Engineer: The target is the DUF4440 domain-containing protein from an Acidobacteriota bacterium.

Target sequence: MAEAVLDALAASDVERLEALALSETEFRTVVWPELQSSRPERGLPFEYAWGDLHQKSNNALRRLIAGEAGRRYHLLAVEFDGESTAYDTYTVHRESRLSVRGDDGAELQLRLFGSVLERDGEFKLFSYVVD

Starting binder sequence: SDEEAERLYEELLERNIADFVEMVQEAKRRGIEPPELEASEKDPPMSREMYRRARAILEELDRAAS

Predicted structure:
């Protein structure tokens, strides 16, 4: 997952970056049904939850592109500083932190996206909002 | 209730508008190309409304700065 984000940033490939995050279909059919926000007593319509997540993620992605597009990093490690939450069909890993090496050889820590959703050995970004 | 849902929608929308407007203004201050102000066909209704309102705000700010 992290390498795919770094590769797409280096290539300035916005469509690829968008594809690495949850789609509406994935959120509606896989993710939302297990979230607490979907409980009927919360009174939150799906369309409000998705609209908010989608736009927050897109805004964060555009900030990421503005700051990092075209830059090349070599990935050294990925760590999750936050709690992981196991749901029935997927797990969410929180507070990603990337250890990278830049073109000048400097090693640094980056926070480029938010939580990572893991399902059946496949990964998607929950959103680009840094948690 | 329907009233609570409508209030929540407006709160979420207003937060997203403010966030986007600030992002565009920051890009302008840094001299980099600001993001596009247009929703795609696949964007949900909230995104389309957000871009519409954000565009109006940014146009007004540009007029006041000229």
């Amino acid at each position: 997952m992290a390498e795919a984000v770094l590769d797409a940033l280096a290539a300035s490939d916005v469509e690829r970056l968008e594809a690495l995050a949850l789609s509406e279909t994935e959120f509606r059919t896989v993710v939302w049904p297990e979230l607490q926000s979907s409980r009927p007593e919360r009174g939150l319509p799906f369309e409000y939850a998705w609209g908010d997540l989608h736009q927050k993620s897109n805004n964060a992605l555009r900030r990421l592109i503005a700051g990092e597009a075209g830059r090349r990093y070599h990935l050294l490690a990925v760590e999750f500083d936050g709690e992981s939450t196991a749901y029935d069909t997927y797990t969410v890993h929180r507070e990603s932190r990337l250890s990278v090496r830049g073109d000048d050889g400097a090693e640094l820590q980056l926070r480029l996206f938010g939580s990572v959703l893991e399902r059946d050995g496949e990964f998607k970004l929950f959103s680009y909002v840094v948690d | 209730s329907d009233e609570e849902a409508e209030r929540l929608y407006e709160e979420l929308l207003e937060r997203n508008i403010a966030d986007f407007v600030e992002m565009v203004q920051e890009a302008k201050r840094r001299g980099i190309e600001p993001p596009e102000l247009e929703a795609s066909e696949k964007d949900p209704p909230m995104s389309r409304e957000m871009y519409r309102r954000a565009r109006a705000i940014l146009e007004e700010l540009d007029r006041a700065a000229s």

Analyst: Every structure and every outcome discussed here is a structure prediction model's reading of the interface; none of it is a laboratory measurement.

Engineer: The first step joins two mutations, p.Phe20Ile + p.Met46Tyr. Phe20, on the binder's first helix, lies against the target's Asn59. Met46, on its second helix, rests on the target's Gly51 and Asp52. Do they favour or disfavour binding?

Analyst: Together they are predicted to disfavour it strongly, so the starting design stays the best so far. The model finds no reliable placement for either new side chain. Isoleucine is smaller than phenylalanine and not aromatic, which may cost contact at Asn59, but this pair can't show which mutation does the harm.

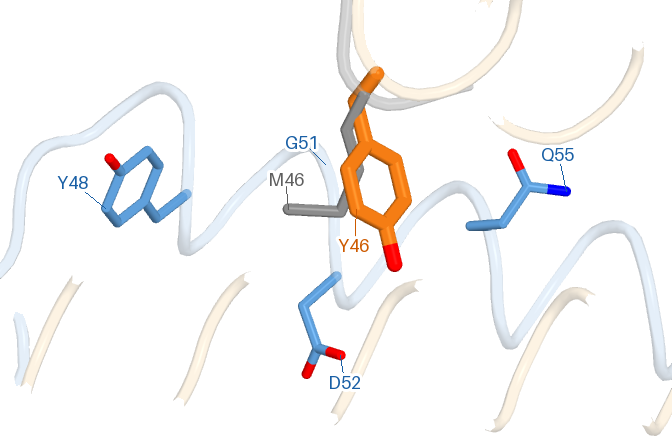
Close-up of p.Met46Tyr, with the old side chain in gray, the new one in orange and the target's Tyr48, Gly51, Asp52 and Gln55 in blue. Only one of the repeated predictions is pictured each time, with dashes for its possible hydrogen bonds; the text counts only contacts that most of the models share.

Engineer: Next is p.Met50Thr, alone. Met50 is on the binder's second helix, where its long, greasy side chain covers the target's Gln55. Does predicted binding drop?

Analyst: Yes, it drops plainly in the prediction, and Met50 stays. Thr50 has no trustworthy position in the model. Threonine is shorter and more polar, so it probably covers less of Gln55.

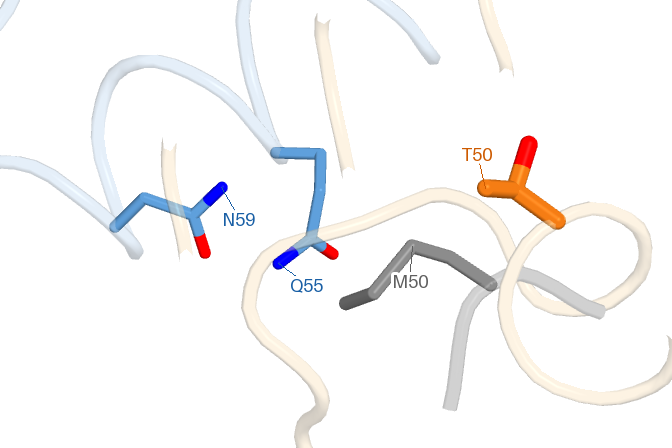
Close-up of p.Met50Thr, with the variant laid onto the earlier design's pose, beside the target's Gln55 and Asn59.

Engineer: Then p.Ser47Asn, also on the second helix. Ser47 makes a hydrogen bond to the target's Gln55. Asparagine can hydrogen-bond too, so what does the mutation do to predicted affinity?

Analyst: It lowers it, by a plain margin, and the mutation is not kept. The model can't place Asn47 with confidence, so the old hydrogen bond can't be counted on. Asparagine is polar but bulkier than serine, and the likely problem is room rather than polarity.

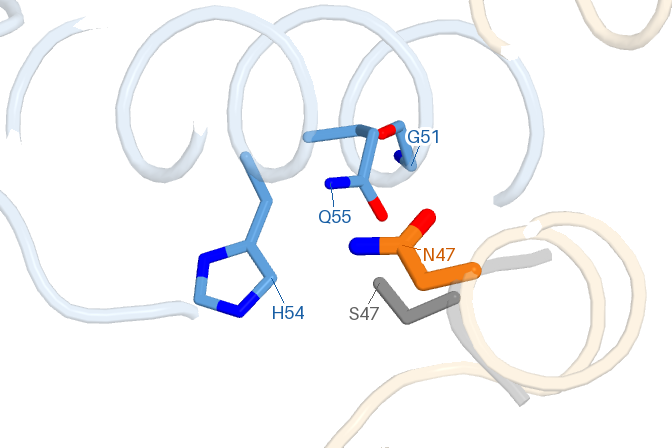
Close-up of p.Ser47Asn, with the target's Gly51, His54 and Gln55.

Engineer: The next step moves to the loop after the first helix, with p.Ile32Val. Ile32 only grazes the target's Ala66. Should the variant bind more poorly?

Analyst: No; predicted binding is about the same. With no gain to carry forward, Ile32 remains. Val32 has no lasting contact with the target. The two side chains are both hydrophobic and close in size, and there was little contact to lose, which probably explains the small effect.

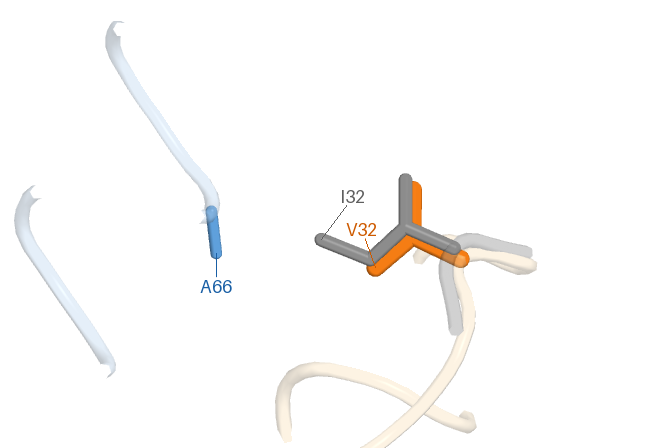
Close-up of p.Ile32Val, with the target's Ala66.

Engineer: Now a pair, p.Tyr9His + p.Glu36Pro. Tyr9, on the first helix, sits against the target's Tyr48. Glu36, in the loop, uses its backbone to hydrogen-bond the target's Arg62. How does the pair compare with the best design so far?

Analyst: It probably outperforms it by a large margin, so both mutations are carried forward. His9 still rests against Tyr48. Pro36 gives up the backbone hydrogen bond and instead lays its side chain on Arg62. Elsewhere, the binder's Tyr51 gains a hydrogen bond to the target's Asn58, while Pro44 loses its contact with Gly51. Histidine keeps an aromatic ring facing Tyr48, which may help it fit there, but the credit can't be divided between the two mutations.

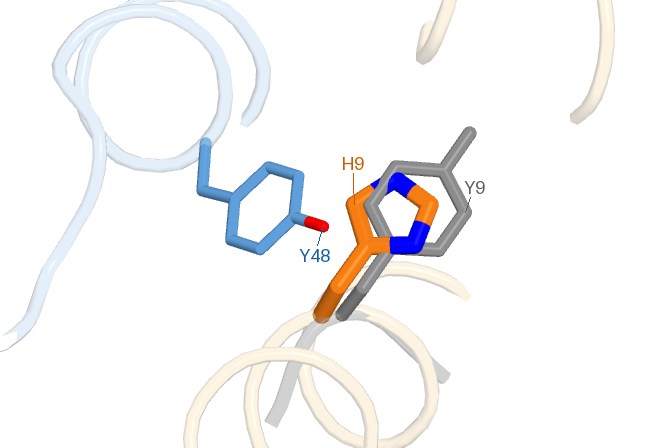
Close-up of p.Tyr9His, with the target's Tyr48.

Engineer: With His9 and Pro36 in place, the next step is p.Pro44Met. Pro44 is in the loop just before the second helix, tucked against the target's Trp50 and His54. Does methionine favour binding there?

Analyst: No, the prediction is that it disfavours binding strongly, and Pro44 is retained. Met44 has no dependable pose. Methionine is hydrophobic as well, so greasiness alone doesn't seem to be enough; its longer, more flexible chain may suit this spot less than compact proline.

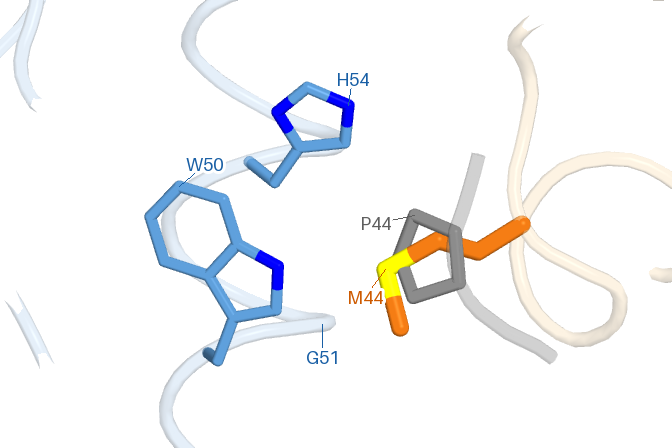
Close-up of p.Pro44Met, with the target's Trp50, Gly51 and His54.

Engineer: The same position comes up again in p.Ala5Asn + p.Pro44His. Ala5, near the start of the first helix, touches the target's Pro45, and Pro44 again meets Trp50 and His54. Does predicted binding drop with this pair?

Analyst: It drops a long way, and neither mutation is kept. Neither Asn5 nor His44 settles into a believable position. Histidine is larger and more polar than proline, which may count against it, and asparagine puts a polar group where small, nonpolar alanine met Pro45. The pair doesn't say how much each contributes.

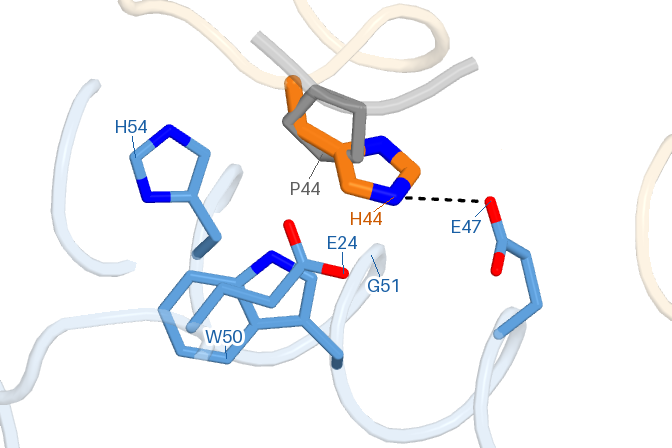
Close-up of p.Pro44His, with the target's Glu24, Glu47, Trp50, Gly51 and His54.

Engineer: p.Met46Tyr returns, this time without a change at Phe20 and with His9 and Pro36 present. Met46 still covers the target's Gly51 and Asp52. What does the mutation do to predicted affinity now?

Analyst: It raises it plainly, and Tyr46 joins the best design so far. Tyr46 keeps the contacts with Gly51 and Asp52 and adds one with Gln55. The binder's Tyr51 also shifts its attention to Gln55, with a hydrogen bond and side-chain contact, and gives up its bond to Asn58. Asn16 loses its hydrogen bond to the backbone of the target's Lys56. A larger aromatic side chain probably covers more of this surface.

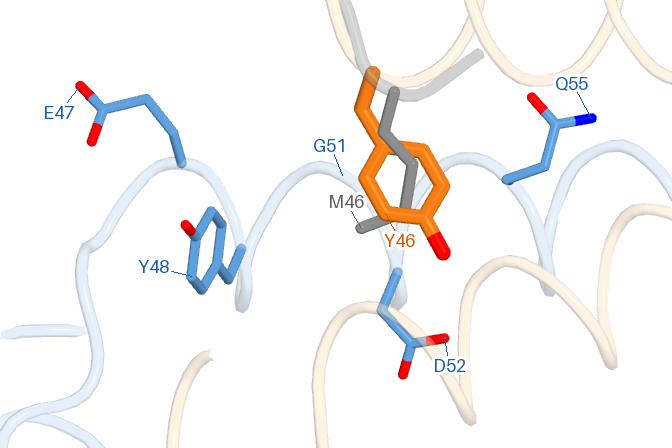
Close-up of p.Met46Tyr in the later design, with the target's Glu47, Tyr48, Gly51, Asp52 and Gln55.

Engineer: The other half of the first pair now gets its own step: p.Phe20Ile. Phe20 still lies against the target's Asn59. Might this variant be expected to bind more poorly?

Analyst: Yes, much poorer binding is expected, and Phe20 stays. Ile20 has no pose the model trusts. Here the loss belongs to this one mutation, and the likely reason is the missing size and aromatic ring beside Asn59.

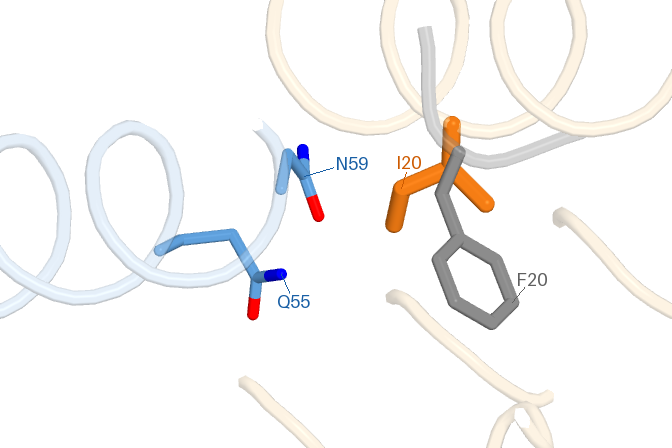
Close-up of p.Phe20Ile, with the target's Gln55 and Asn59.

Engineer: p.Met50Thr is also repeated, now with Tyr46 as its neighbour on the second helix. Met50 still covers the target's Gln55. How does the variant compare with the best design so far?

Analyst: It probably underperforms by a wide margin, so methionine remains. This time Thr50 is placed, and it does touch Gln55, but the binder's Pro36 loses its contact with Arg62. The shorter, more polar side chain probably makes a weaker cover for Gln55. The contacts don't explain why Pro36, some distance along the chain, is affected.

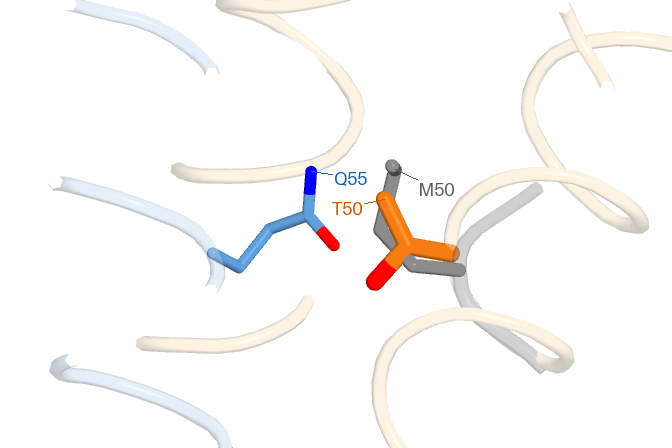
Close-up of p.Met50Thr in the later design, with the target's Gln55.

Engineer: Next is p.Leu12Ser on the first helix. Leu12 is a hydrophobic side chain resting against the target's charged Asp52. Does swapping it for small, polar serine favour binding?

Analyst: It does, by a plain margin in the prediction, and Ser12 is carried forward. Ser12 stays in contact with Asp52 and adds a hydrogen bond to it. A polar side chain is probably a better match for a charged partner than leucine, even though it is smaller.

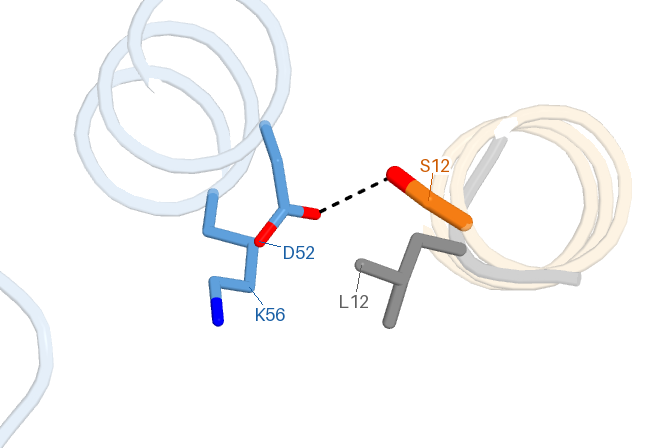
Close-up of p.Leu12Ser, with the target's Asp52 and Lys56.

Engineer: Two more first-helix positions change together in p.Asp19His + p.Met23Thr. Asp19 hydrogen-bonds the target's Asn59 and forms a salt bridge with Arg63, while its backbone also bonds Arg63. Met23 covers Asn59, Arg62 and Arg63. Does predicted binding fall?

Analyst: Yes, heavily, and both original residues stay. Neither His19 nor Thr23 gets a confident placement. Histidine lacks aspartate's negative charge, which probably matters opposite Arg63, and threonine is shorter than methionine. The two effects can't be separated here.

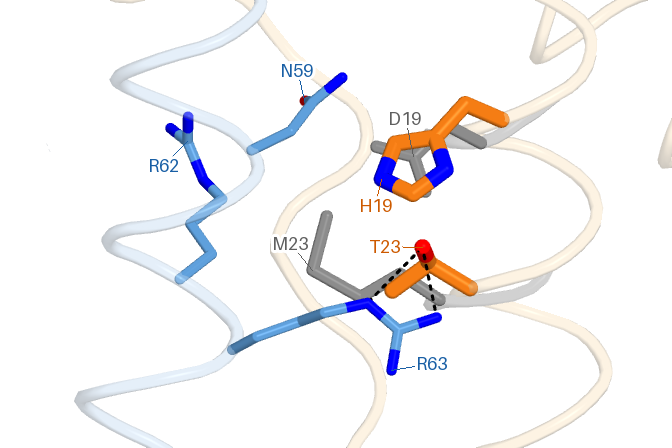
Close-up of p.Met23Thr and p.Asp19His, with the target's Asn59, Arg62 and Arg63.

Engineer: p.Tyr46Met undoes an earlier gain, but now with Ser12 present. Tyr46 touches the target's Gly51, Asp52 and Gln55. What happens to predicted affinity?

Analyst: It falls by a large amount, and Tyr46 stays. Met46 keeps Gly51 and Asp52 but loses Gln55, and the binder's Tyr51 loses both its hydrogen bond and its side-chain contact with Gln55. Asn16 recovers its hydrogen bond to the Lys56 backbone, which evidently doesn't make up the difference. The smaller, non-aromatic side chain probably leaves Gln55 less well covered.

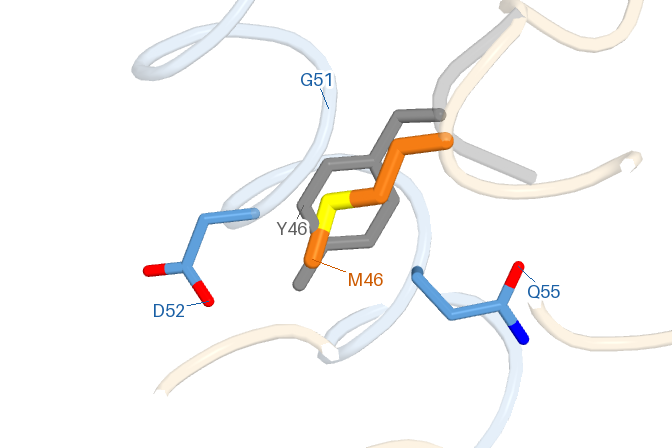
Close-up of p.Tyr46Met, with the target's Gly51, Asp52 and Gln55.

Engineer: p.Asp43Glu keeps the negative charge and adds length. Asp43, in the loop before the second helix, hydrogen-bonds the target's His54. Should this variant bind more poorly?

Analyst: Yes, far poorer binding is expected, so aspartate is kept. Glu43 holds the hydrogen bond to His54 and even makes extra contact with it. Yet the binder's Tyr51 loses its hydrogen bond and its contact with Gln55. The longer side chain may disturb the fit nearby, though the contacts at position 43 itself don't account for so large a fall.

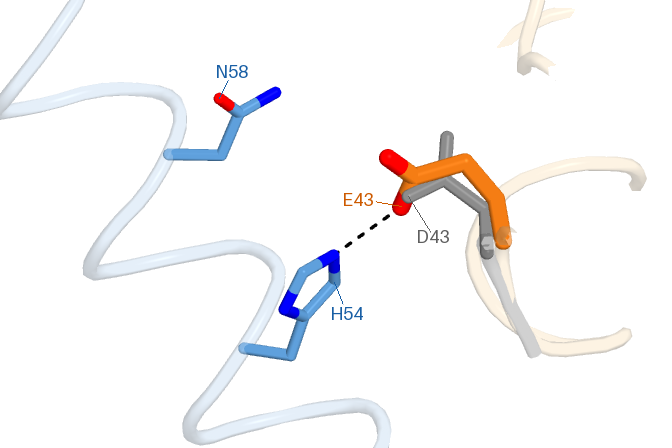
Close-up of p.Asp43Glu, with the target's His54 and Asn58.

Engineer: p.Asp19Asn tests aspartate 19 alone, with a side chain of nearly the same size but no charge. Asp19 has its hydrogen bond to the target's Asn59, and its salt bridge and backbone bond to Arg63. How does the variant compare?

Analyst: It probably underperforms the best design so far by a wide margin, and Asp19 stays. Asn19 keeps the hydrogen bond to Asn59 and the backbone bond to Arg63, but the salt bridge is gone. Tyr51 also loses its side-chain contact with Gln55. The missing negative charge opposite Arg63 is the likeliest reason.

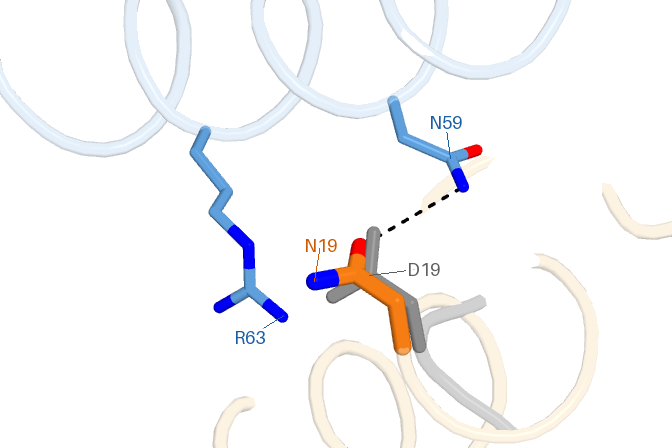
Close-up of p.Asp19Asn, with the target's Asn59 and Arg63.

Engineer: Then p.Asn16Val + p.Asp19Glu, which keeps the charge at 19. Asn16, on the first helix, hydrogen-bonds the target's Asp52, touches Gln55 and bonds Asn59 through its backbone. Asp19 has the contacts just described. Does the pair favour binding?

Analyst: No, it is predicted to disfavour it plainly, and neither mutation is kept. Val16 touches Gln55 and Lys56 but can't replace the side-chain hydrogen bond to Asp52. Glu19 has only a marginal contact with Arg63. The binder gains hydrogen bonds from Ser12 to Lys56, Tyr46 to Asp52 and Tyr51 to Asn58, while Glu6 loses its hold on Tyr48. Valine's lack of polarity and glutamate's extra length may both hurt, but their shares are unknown.

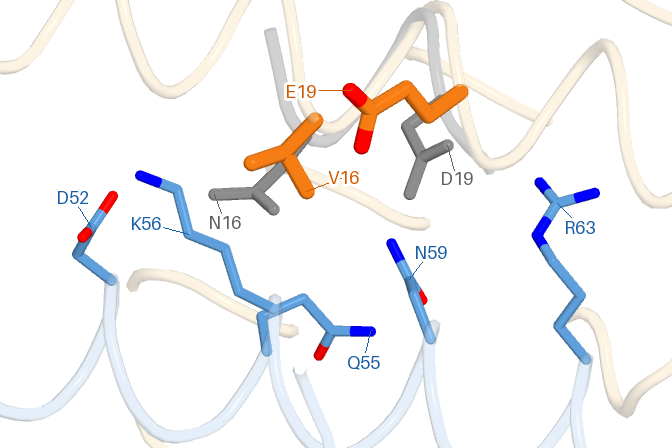
Close-up of p.Asn16Val and p.Asp19Glu, with the target's Asp52, Gln55, Lys56, Asn59 and Arg63.

Engineer: The next step is p.Glu22Arg + p.Tyr46Trp. Glu22, on the first helix, has no lasting contact with the target. Tyr46 covers Gly51, Asp52 and Gln55, and tryptophan would be a larger aromatic there. Does predicted binding drop?

Analyst: Yes, it drops far, and both mutations are left out. Neither Arg22 nor Trp46 has a pose to rely on. Tryptophan may be too large for the space tyrosine fills, but the charge reversal at 22 comes with it, so the cause stays open.

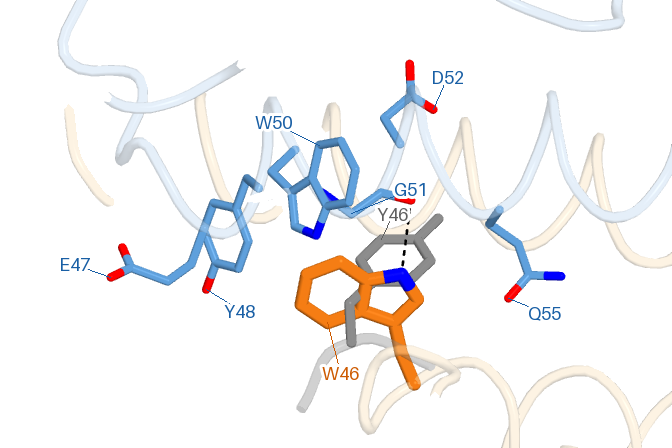
Close-up of p.Tyr46Trp, with the target's Glu47, Tyr48, Trp50, Gly51, Asp52 and Gln55.

Engineer: Which design stands as the overall best?

Analyst: The one carrying p.Tyr9His + p.Glu36Pro + p.Met46Tyr + p.Leu12Ser, which is predicted to bind far better than the starting design.

Final binder sequence: SDEEAERLHEESLERNIADFVEMVQEAKRRGIEPPPLEASEKDPPYSREMYRRARAILEELDRAAS

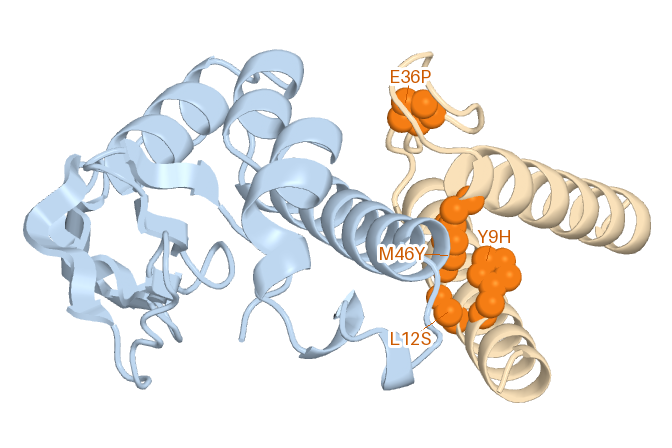
The whole final complex, with the target in pale blue, the binder in pale orange and the side chains that differ from the start as orange spheres.

Engineer: What, then, does this target want from a binder?

Analyst: On the first helix, the predictions favor a negative charge at 19 to pair with the target's Arg63. Losing only the charge is costly, and the longer glutamate also does poorly, though only alongside a change at 16. Position 20 wants a large aromatic against Asn59, not isoleucine. Position 12 favors small, polar serine beside Asp52 over leucine. Asn16 and Met23 make good contacts, but their importance isn't isolated.

On the second helix, the target's Gln55 is the centre of attention. Tyrosine at 46 is favored over methionine, and tryptophan fares badly in its one paired trial. Position 50 wants methionine's longer, hydrophobic side chain rather than threonine, and position 47 wants small serine rather than asparagine.

In the loop, keep compact proline at 44 against Trp50 and His54, and aspartate at 43 for His54; one extra carbon there is predicted to be costly. His9 and Pro36 are worth keeping as a pair, since their separate effects are unknown. Position 32 tolerates valine and matters little.

The things to avoid are removing the charge at 19, trimming the side chains at 20 and 50, and adding bulk at 43, 44 or 47. A retained contact isn't proof of a good mutation either: Glu43 and Thr50 both still touch their target residues, and both are predicted to bind far worse.